The target is the HTH LytTR-type domain-containing protein from Lactococcus, and the sequence shown may be one domain of it.

Target sequence: MKIIKKIDETLTEVQVLIYAPNELAFSSLAEKIDERISFATVEGIIFLQRRELLYIKAQNNYLELGTEKKVYKMRSPLYQLEKRLGNKFIRVSRSFLINFDRLEKLDTDIFLGIKAQVGNIKVPVSKTYLKNINAKISEIERGEI

Starting minibinder, the first baseline: VIHFRYAREALALFAENLDAALRGELDLSLEFRRRGPDGEPSPTPPYIEATLEPIPRPPRRRHQ

The predicted pose of the binder on its target:
């Protein structure tokens, strides 16, 4: 990979120009730089910023990718996606991961139990998984992430 | 509404009252304070503030 240094004090933000031999090489590098992640969904390849992805639901042979606008489905092992998403996605039940940076509220309901408000979506939380939320908060308070 | 400088403390109180909430004696609402004064999401300090609201439930025989 060739890196060309140019300093321009008139810029208000860093700009990255990518010359790549093919679409895959471009998308792979752009994903790492701009925090956008590509997903091979059943409807095609999509790109999301980590902040746009609210939750992941593991269901049978599919992962549901929840965003404010749409739900996508992809065929992938959950562990592969977790590696790409990093430690900001935490497990809150057997089948749900949530984006902690988008977690706004925890509410109780007599019939539905614990619900997490993640962006504009409510996601079920199992009582035994509350410790994962507590652990993430504690890590942040100690400056570990 | 109870305000906490550290969300860890709000979550501890939430968990302490969770069984009562799940039995229907009250509802609990814990809100993480993540928005700036202008209402936009903003970077938080190395801690997260929170509010916890215990919400009394009306008697179950309210509907006919």
């Amino acid at each position: 990979m060739k890196i060309i240094k140019k300093i321009d004090e008139t810029l208000t933000e860093v700009q990255v120009l990518i010359y790549a031999p093919n679409e895959l090489a471009f998308s792979s590098l752009a994903e790492k730089i701009d925090e956008r992640i590509s997903f091979a969904t059943v409807e095609g390849i999509i790109f999301l910023q980590r902040r746009e992805l609210l939750y992941i639901k593991a269901q049978n042979n599919y992962l549901e990718l929840g965003t404010e606008k749409k739900v996508y489905k992809m065929r992938s092992p959950l562990y592969q996606l977790e590696k790409r998403l990093g430690n900001k996605f935490i497990r809150v039940s057997r089948s749900f991961l949530i984006n902690f940076d988008r977690l706004e509220k925890l509410d109780t309901d007599i019939f539905l139990g614990i619900k997490a408000q993640v962006g504009n979506i409510k996601v079920p939380v199992s009582k035994t998984y509350l410790k994962n939320i507590n652990a993430k908060i504690s890590e942040i308070e100690r400056g570990e992430i | 509404v109870i305000h906490f400088r550290y969300a860890r403390e709000a979550l501890a109180l939430f968990a302490e009252n969770l069984d009562a909430a799940l039995r229907g004696e009250l509802d609990l609402s814990l809100e993480f304070r993540r928005r700036g004064p202008d209402g936009e999401p903003s970077p938080t300090p190395p801690y997260i503030e929170a509010t916890l609201e215990p919400i009394p439930r009306p008697p179950r025989r309210r509907h006919q």

Every interface described here is a model's output, and every effect on binding is a prediction scored from it, not a measurement.

## Trial 1: P41E

P41 sits in the loop between the binder's strands 2 and 3, where it has no lasting contact with the target. The swap replaces a rigid, uncharged residue with a negatively charged one. P41E is predicted to bind about as well as the baseline, which stays unchanged. E41 finds no target partner either. Elsewhere, the binder's R8 gains a contact with the target's E141 while R34 loses one with F100. The likely reason for the flat result is that the new charge has nothing within reach to act on.

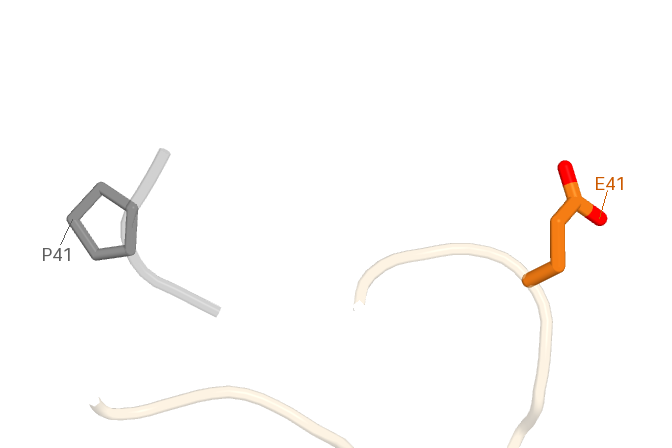
P41E, with the old side chain in gray and the new one in orange; the target, whose residues are blue in these close-ups, has none near enough to draw. In every panel, a dashed line is a polar contact in that particular model; only those that persist from model to model count as bonds in the text.

## Trial 2: L30R

L30 lies on the binder's strand 2, which runs alongside a strand of the target. Its backbone hydrogen-bonds with the backbone of the target's L106. The swap trades a greasy side chain for a long, positively charged one. L30R comes out far behind the baseline in the prediction and is not carried forward. The model no longer places the binder reliably, so no new contacts can be read. A plausible cause is that a charged side chain is poorly suited to a position beside the hydrophobic L106.

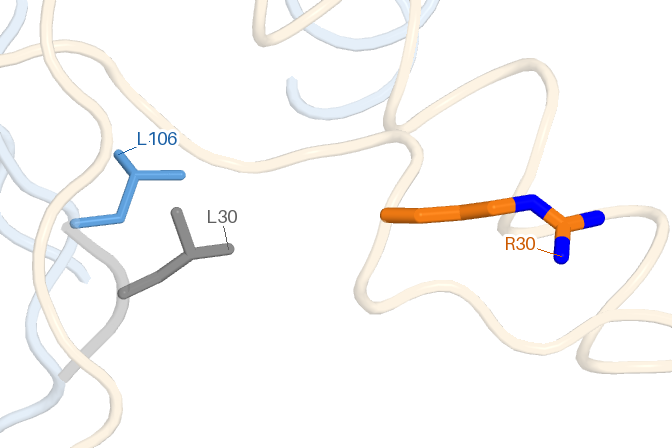
L30R laid onto the earlier design's pose, with the target's L106.

## Trial 3: F14I

F14 is on the binder's helix 1, and its ring rests against L106, T108 and L130 of the target. Isoleucine is also hydrophobic, but it is smaller and has no ring. F14I is expected to be a much weaker binder, so the baseline keeps its phenylalanine. The model loses its confident placement of the complex, and the contacts of I14 remain unknown. Since the swap preserves greasiness, the loss probably reflects the missing size or aromatic ring.

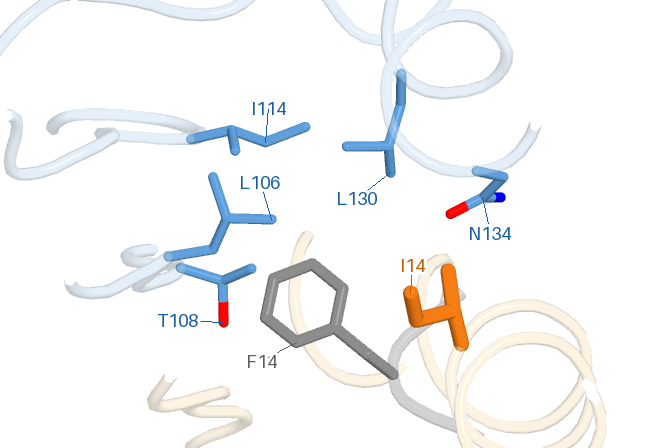
F14I on helix 1, with the target's L106, T108, I114, L130 and N134.

## Trial 4: L28P

L28 is on strand 2. Its backbone hydrogen-bonds to the target's T108, and its side chain lies against the same residue. The swap puts a proline into this paired strand. L28P is predicted to bind worse than the baseline, and the swap is dropped. P28 keeps only marginal contact with L106, D107 and T108, and the hydrogen bonds are gone. The neighboring S29 also loses its hydrogen bond to D107. Proline has no backbone N–H to offer, which likely explains at least part of the damage.

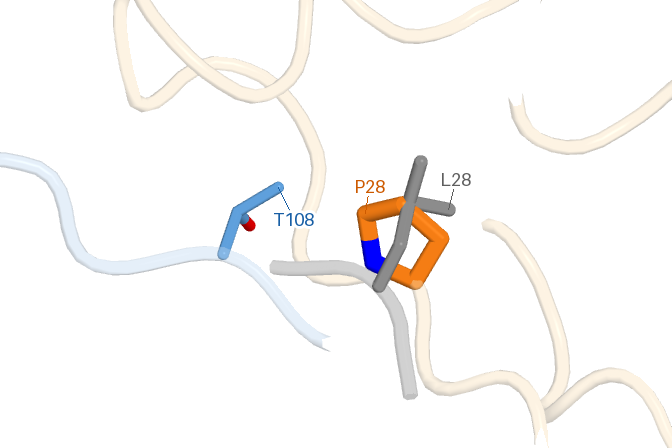
L28P on strand 2, beside the target's T108.

## Trial 5: L13A

L13 is next to F14 on helix 1, yet it makes no steady contact with the target. Alanine removes most of its side chain. In the prediction, L13A comes out level with the baseline, which remains as it was. A13 is likewise out of contact, and the only change listed at the interface is a new contact between the binder's R8 and the target's E141. The trimmed bulk was not touching the target, so its removal presumably costs little there.

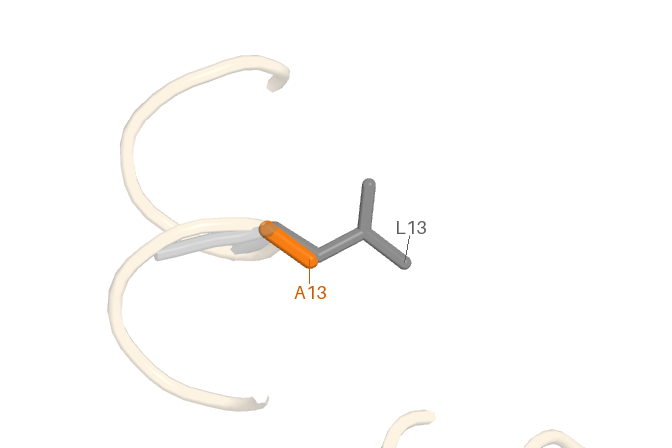
L13A on helix 1, with no target residue near enough to draw.

## Trial 6: L28T

This trial returns to L28, whose backbone and side chain both engage the target's T108. Threonine is smaller than leucine and carries a hydroxyl group. L28T is expected to be a weaker binder than the baseline, and leucine stays. Yet T28 keeps both the backbone hydrogen bonds and the side-chain contact with T108. The contacts therefore do not explain the result. One possibility is that the position favors leucine's larger, fully greasy side chain, a preference that a list of contacts would not reveal.

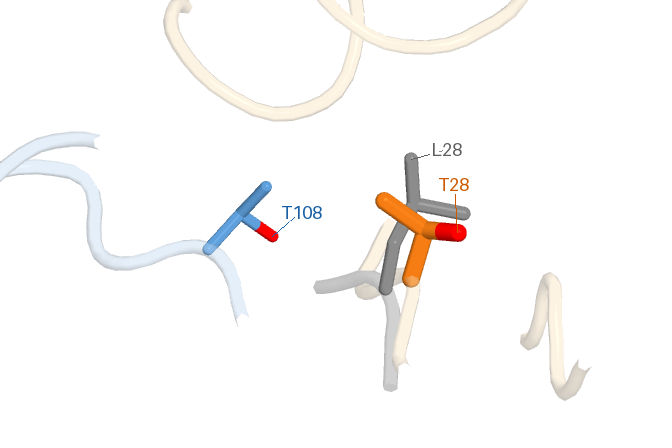
L28T on strand 2, beside the target's T108.

## Trial 7: F14R

At F14, where the ring meets L106, T108 and L130 of the target, the swap now brings in arginine. This side chain is long, but it is charged and not aromatic. F14R is predicted to bind far worse than the baseline and goes no further. Again the model gives no placement firm enough to show what the new residue touches. Length alone evidently does not replace the phenylalanine; a charge set against the hydrophobic L106 and L130 is the likely problem.

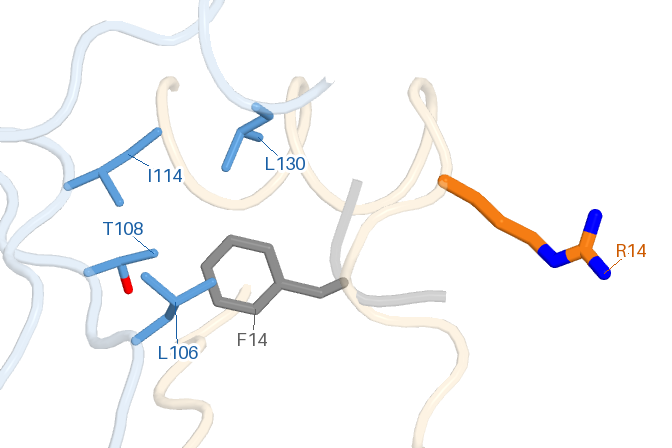
F14R laid onto the earlier design's pose, with the target's L106, T108, I114 and L130.

## Trial 8: L30V

L30 pairs with the target's L106 through its backbone. Here valine takes its place, slightly smaller but still hydrophobic. L30V comes out even with the baseline in the prediction, and the baseline is kept. V30 retains the backbone hydrogen bonding with L106. Around it, some contacts appear and others vanish: L11 reaches I137, for example, while L28 loses its side-chain contact with T108. Both side chains are greasy and of similar size, which probably accounts for the tolerance, in contrast to the charged arginine of L30R.

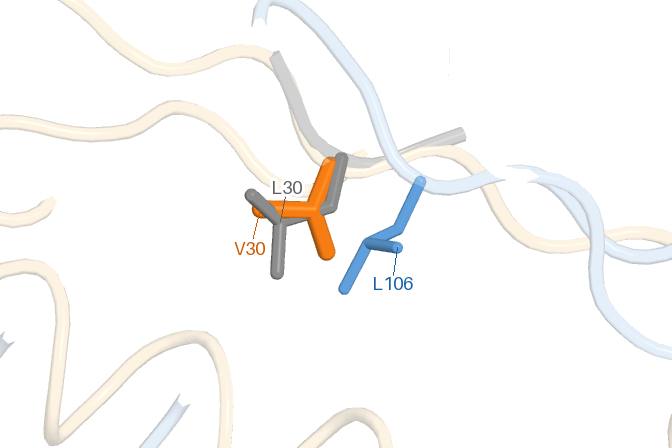
L30V on strand 2, with the target's L106.

## Trial 9: F32N

F32 is on strand 2. Its side chain lies among L103, E104, L106 and I137 of the target, and its backbone hydrogen-bonds with that of E104. Asparagine is smaller and polar. F32N is expected to bind less well than the baseline, so F32 is retained. N32 keeps the backbone link to E104 but loses the side-chain contacts. The binder's A7 also comes away from I137, and L28 loses contacts with T108. A small polar group probably cannot fill the greasy space left by the ring.

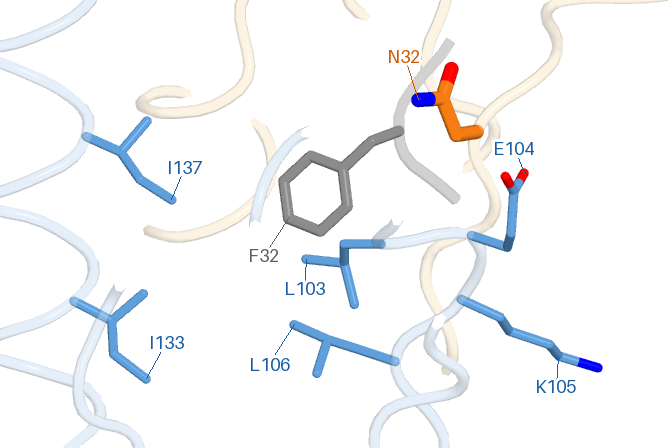
F32N on strand 2, with the target's L103, E104, K105, L106, I133 and I137.

## Trial 10: E31K

E31, on strand 2 between L30 and F32, lies against the target's K105. The swap reverses its charge, placing a lysine beside another lysine. E31K is predicted to bind about as strongly as the baseline, which does not change. K31 still lies against K105. Like charges repel, so a penalty might be expected; that none is predicted suggests that charge counts for little here, perhaps because both flexible side chains can point their charged ends apart.

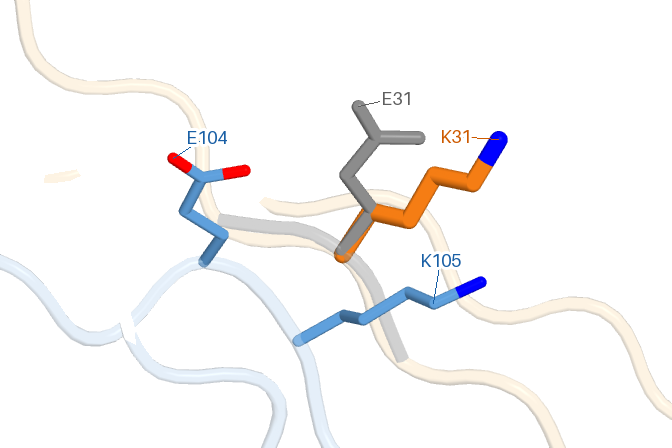
E31K on strand 2, with the target's E104 and K105.

## Trial 11: R60G

R60 belongs to the loop at the binder's C-terminal end and makes only a glancing contact with the target's I110. Glycine removes the whole side chain, charge included. The prediction puts R60G on a par with the baseline, and the design stays as it is. G60 has no steady contact with the target. So little was touching at the outset that there was probably little to lose.

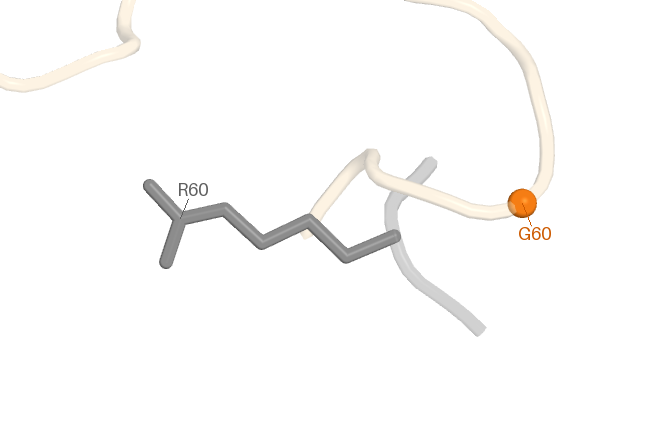
R60G in the C-terminal loop, the old binder laid onto the new pose, with no target residue near enough to draw.

## Trial 12: F14V

F14 is tried once more, its ring still set against L106, T108 and L130 of the target. Valine is hydrophobic but smaller than both phenylalanine and isoleucine. F14V falls far behind the baseline in the prediction and is set aside. V14 only grazes L130, and the binder's F32 loses its contacts with L106 and I137. The short side chain likely leaves a gap where the ring was. With isoleucine and arginine also faring badly, a large, uncharged aromatic looks like the need.

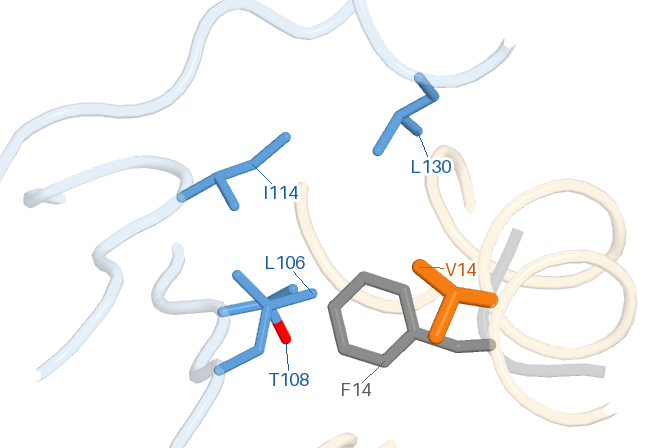
F14V on helix 1, with the target's L106, T108, I114 and L130.

## Trial 13: L28F

At L28, which engages the target's T108 through both backbone and side chain, the swap is to phenylalanine, larger and aromatic. L28F is predicted to be a poorer binder than the baseline, which keeps its leucine. The backbone hydrogen bonds to T108 persist, but the new ring no longer rests against that residue. F32 also loses its contact with E104. The ring is probably too bulky for the space that leucine occupies.

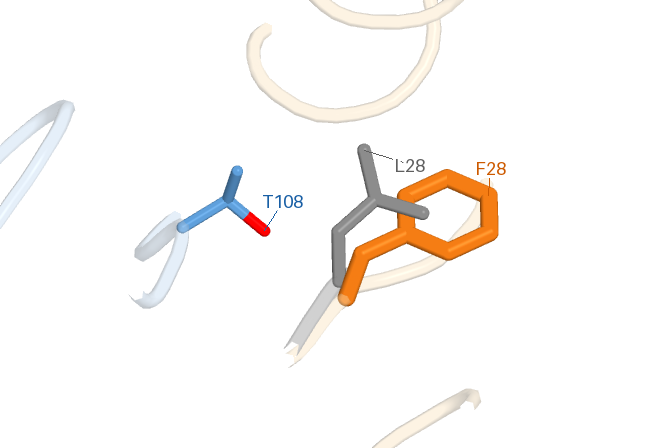
L28F on strand 2, beside the target's T108.

## Trial 14: L22K

L22 is near the end of helix 1, where its side chain meets the target's G113. Lysine is longer and positively charged. L22K is expected to bind neither better nor worse than the baseline, and is not adopted. K22 leaves G113 and makes slight contact with I110, while the binder's F14 gains a contact with I114. Glycine has no side chain to grip, so the original contact was probably a minor one.

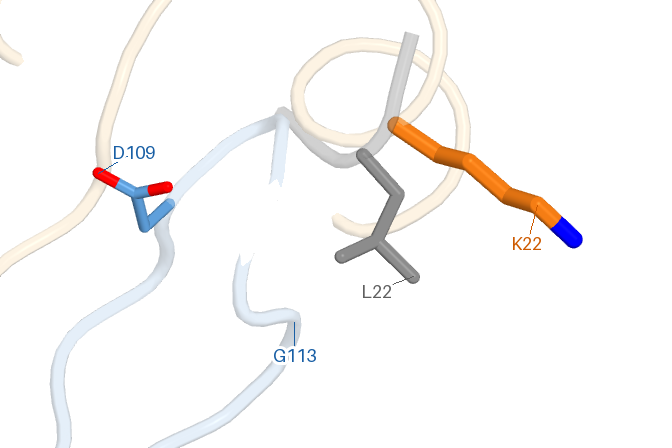
L22K on helix 1, with the target's D109 and G113.

## Trial 15: P54I

P54 is on the binder's strand 3 and has no steady contact with the target. Isoleucine is hydrophobic like proline, but it lacks the ring that ties proline's side chain to its own backbone. P54I comes out ahead in the prediction and becomes the new baseline. I54 does not touch the target either, so the contacts do not explain the gain. The benefit may come from within the binder, since isoleucine has the backbone N–H that proline lacks and suits a strand better.

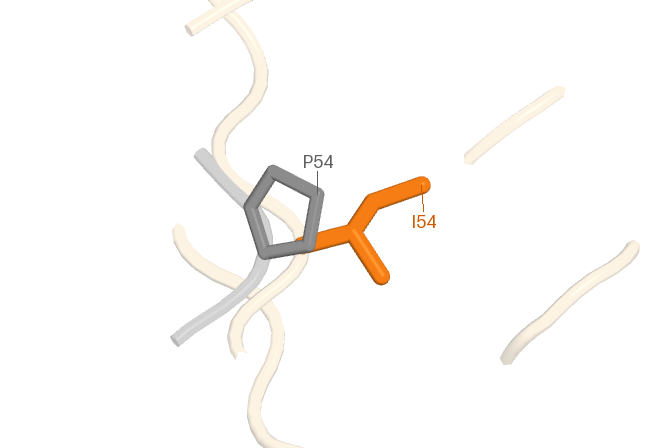
P54I on strand 3, with no target residue near enough to draw.

## Trial 16: P43D

The baseline now carries P54I. P43 is in the loop before strand 3, without a steady target contact, and the swap gives it a negative charge. P43D is predicted to match the baseline, which is left alone. D43 does form a salt bridge with the target's R51, a residue the baseline does not engage. If this loop is exposed, water may weaken the attraction enough to leave no net benefit.

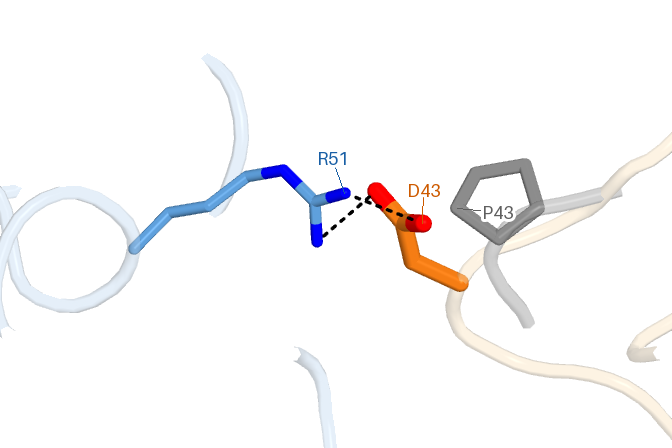
P43D in the loop before strand 3, with the target's R51.

## Trial 17: P46S

P46 is at the start of strand 3 and only just reaches the target's I140. Serine is small and polar, and it frees the backbone from proline's ring. P46S is expected to be a stronger binder than the baseline, and it is carried forward alongside P54I. S46 makes only slight contact with I140 and E141, too little to account convincingly for the gain. As at position 54, losing a proline from the strand may be what helps.

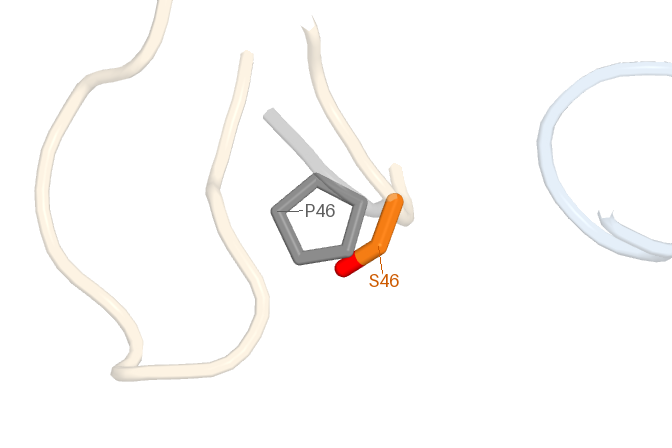
P46S at the start of strand 3, with no target residue near enough to draw.

## Trial 18: S46W

With P54I+P46S as the baseline, the new serine at position 46 is itself replaced. It has only slight contact with the target's I140 and E141, and tryptophan offers far more aromatic surface. S46W is predicted to bind as well as the baseline, no more, and serine remains. W46 still has only slight contact with the same residues. The added bulk apparently finds no extra target surface to cover.

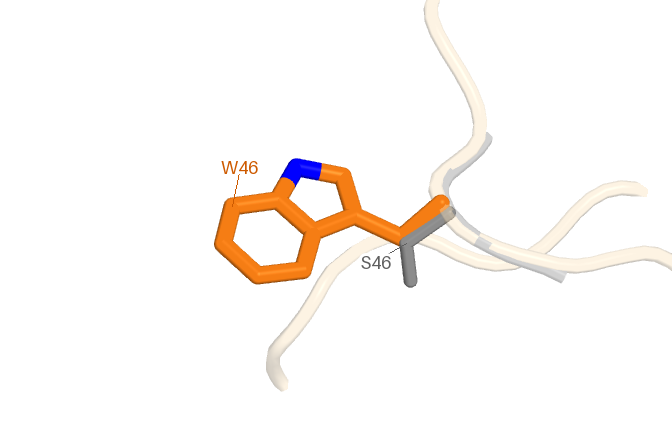
S46W on strand 3, with no target residue near enough to draw.

## Trial 19: E31D

E31 lies against the target's K105, and this swap shortens its side chain while keeping the negative charge. E31D shows no predicted advantage or disadvantage against the baseline, so E31 stays. D31 remains against K105, F32 gains a contact with E104, and S29 loses its hydrogen bond to D107. Together with the result for lysine, this suggests that neither exact length nor charge matters much at position 31.

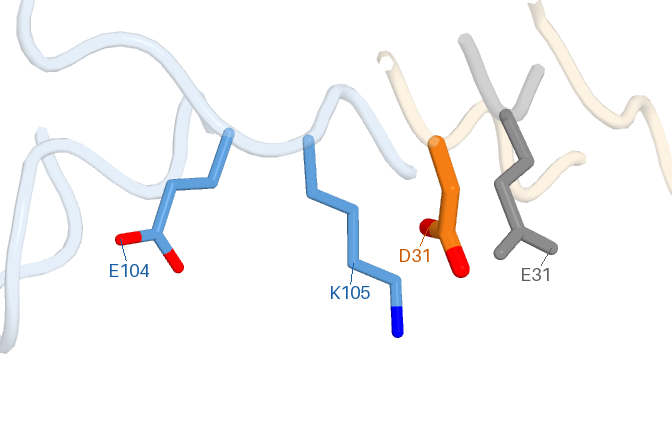
E31D on strand 2, with the target's E104 and K105.

## The overall best design

The overall best is the baseline standing after the last trial, which carries P54I+P46S. It is predicted to bind far better than the starting design.

Final design: VIHFRYAREALALFAENLDAALRGELDLSLEFRRRGPDGEPSPTPSYIEATLEIIPRPPRRRHQ

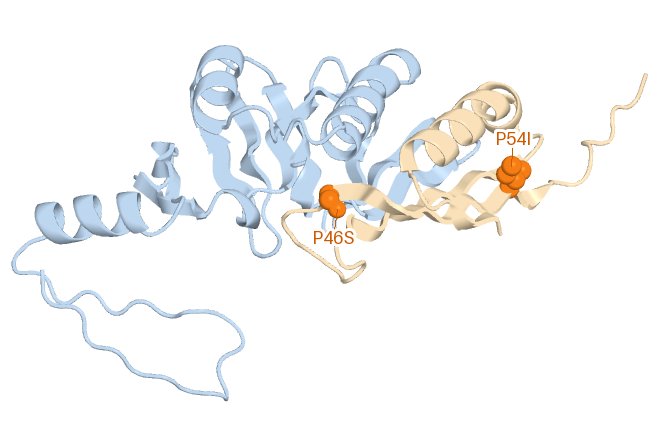
The whole final complex, with the target in pale blue, the binder in pale orange and the changed side chains, I54 and S46, as orange spheres.

## What this target wants from a binder

The predictions favor a binder whose helix 1 and strand 2 together cover a greasy patch on the target. At position 14, a large, uncharged aromatic should face L106, T108 and L130: isoleucine, valine and arginine are all predicted to be far worse than phenylalanine. Position 32 also appears to need a bulky hydrophobic group near L106 and I137, though only asparagine is tried against it.

Strand 2 should keep its backbone pairing with the target's E104, L106 and T108. Leucine is the best residue tried at position 28, where proline, threonine and phenylalanine all lose ground. Position 30 accepts leucine or valine but not arginine. Position 31 is lenient, taking either charge beside K105.

Some contacts are never tested by a swap. The salt bridges from the binder's R8 to E141 and from D19 to K127, and the hydrogen bonds from the side chain of R34 to the backbone of F100 and L103, are sensible to keep, but their worth is unproven even in the predictions.

On strand 3, the predictions favor replacing the prolines at positions 46 and 54. Serine and tryptophan do equally well at 46, which hints that removing proline matters more than what replaces it. At 54 only isoleucine is tried, so the cause there is less certain.

What to avoid is charge or lost bulk at position 14, charge at position 30, and proline at position 28. Nor should a new contact be taken as a gain in itself: the salt bridge from D43 to R51 brings no predicted benefit.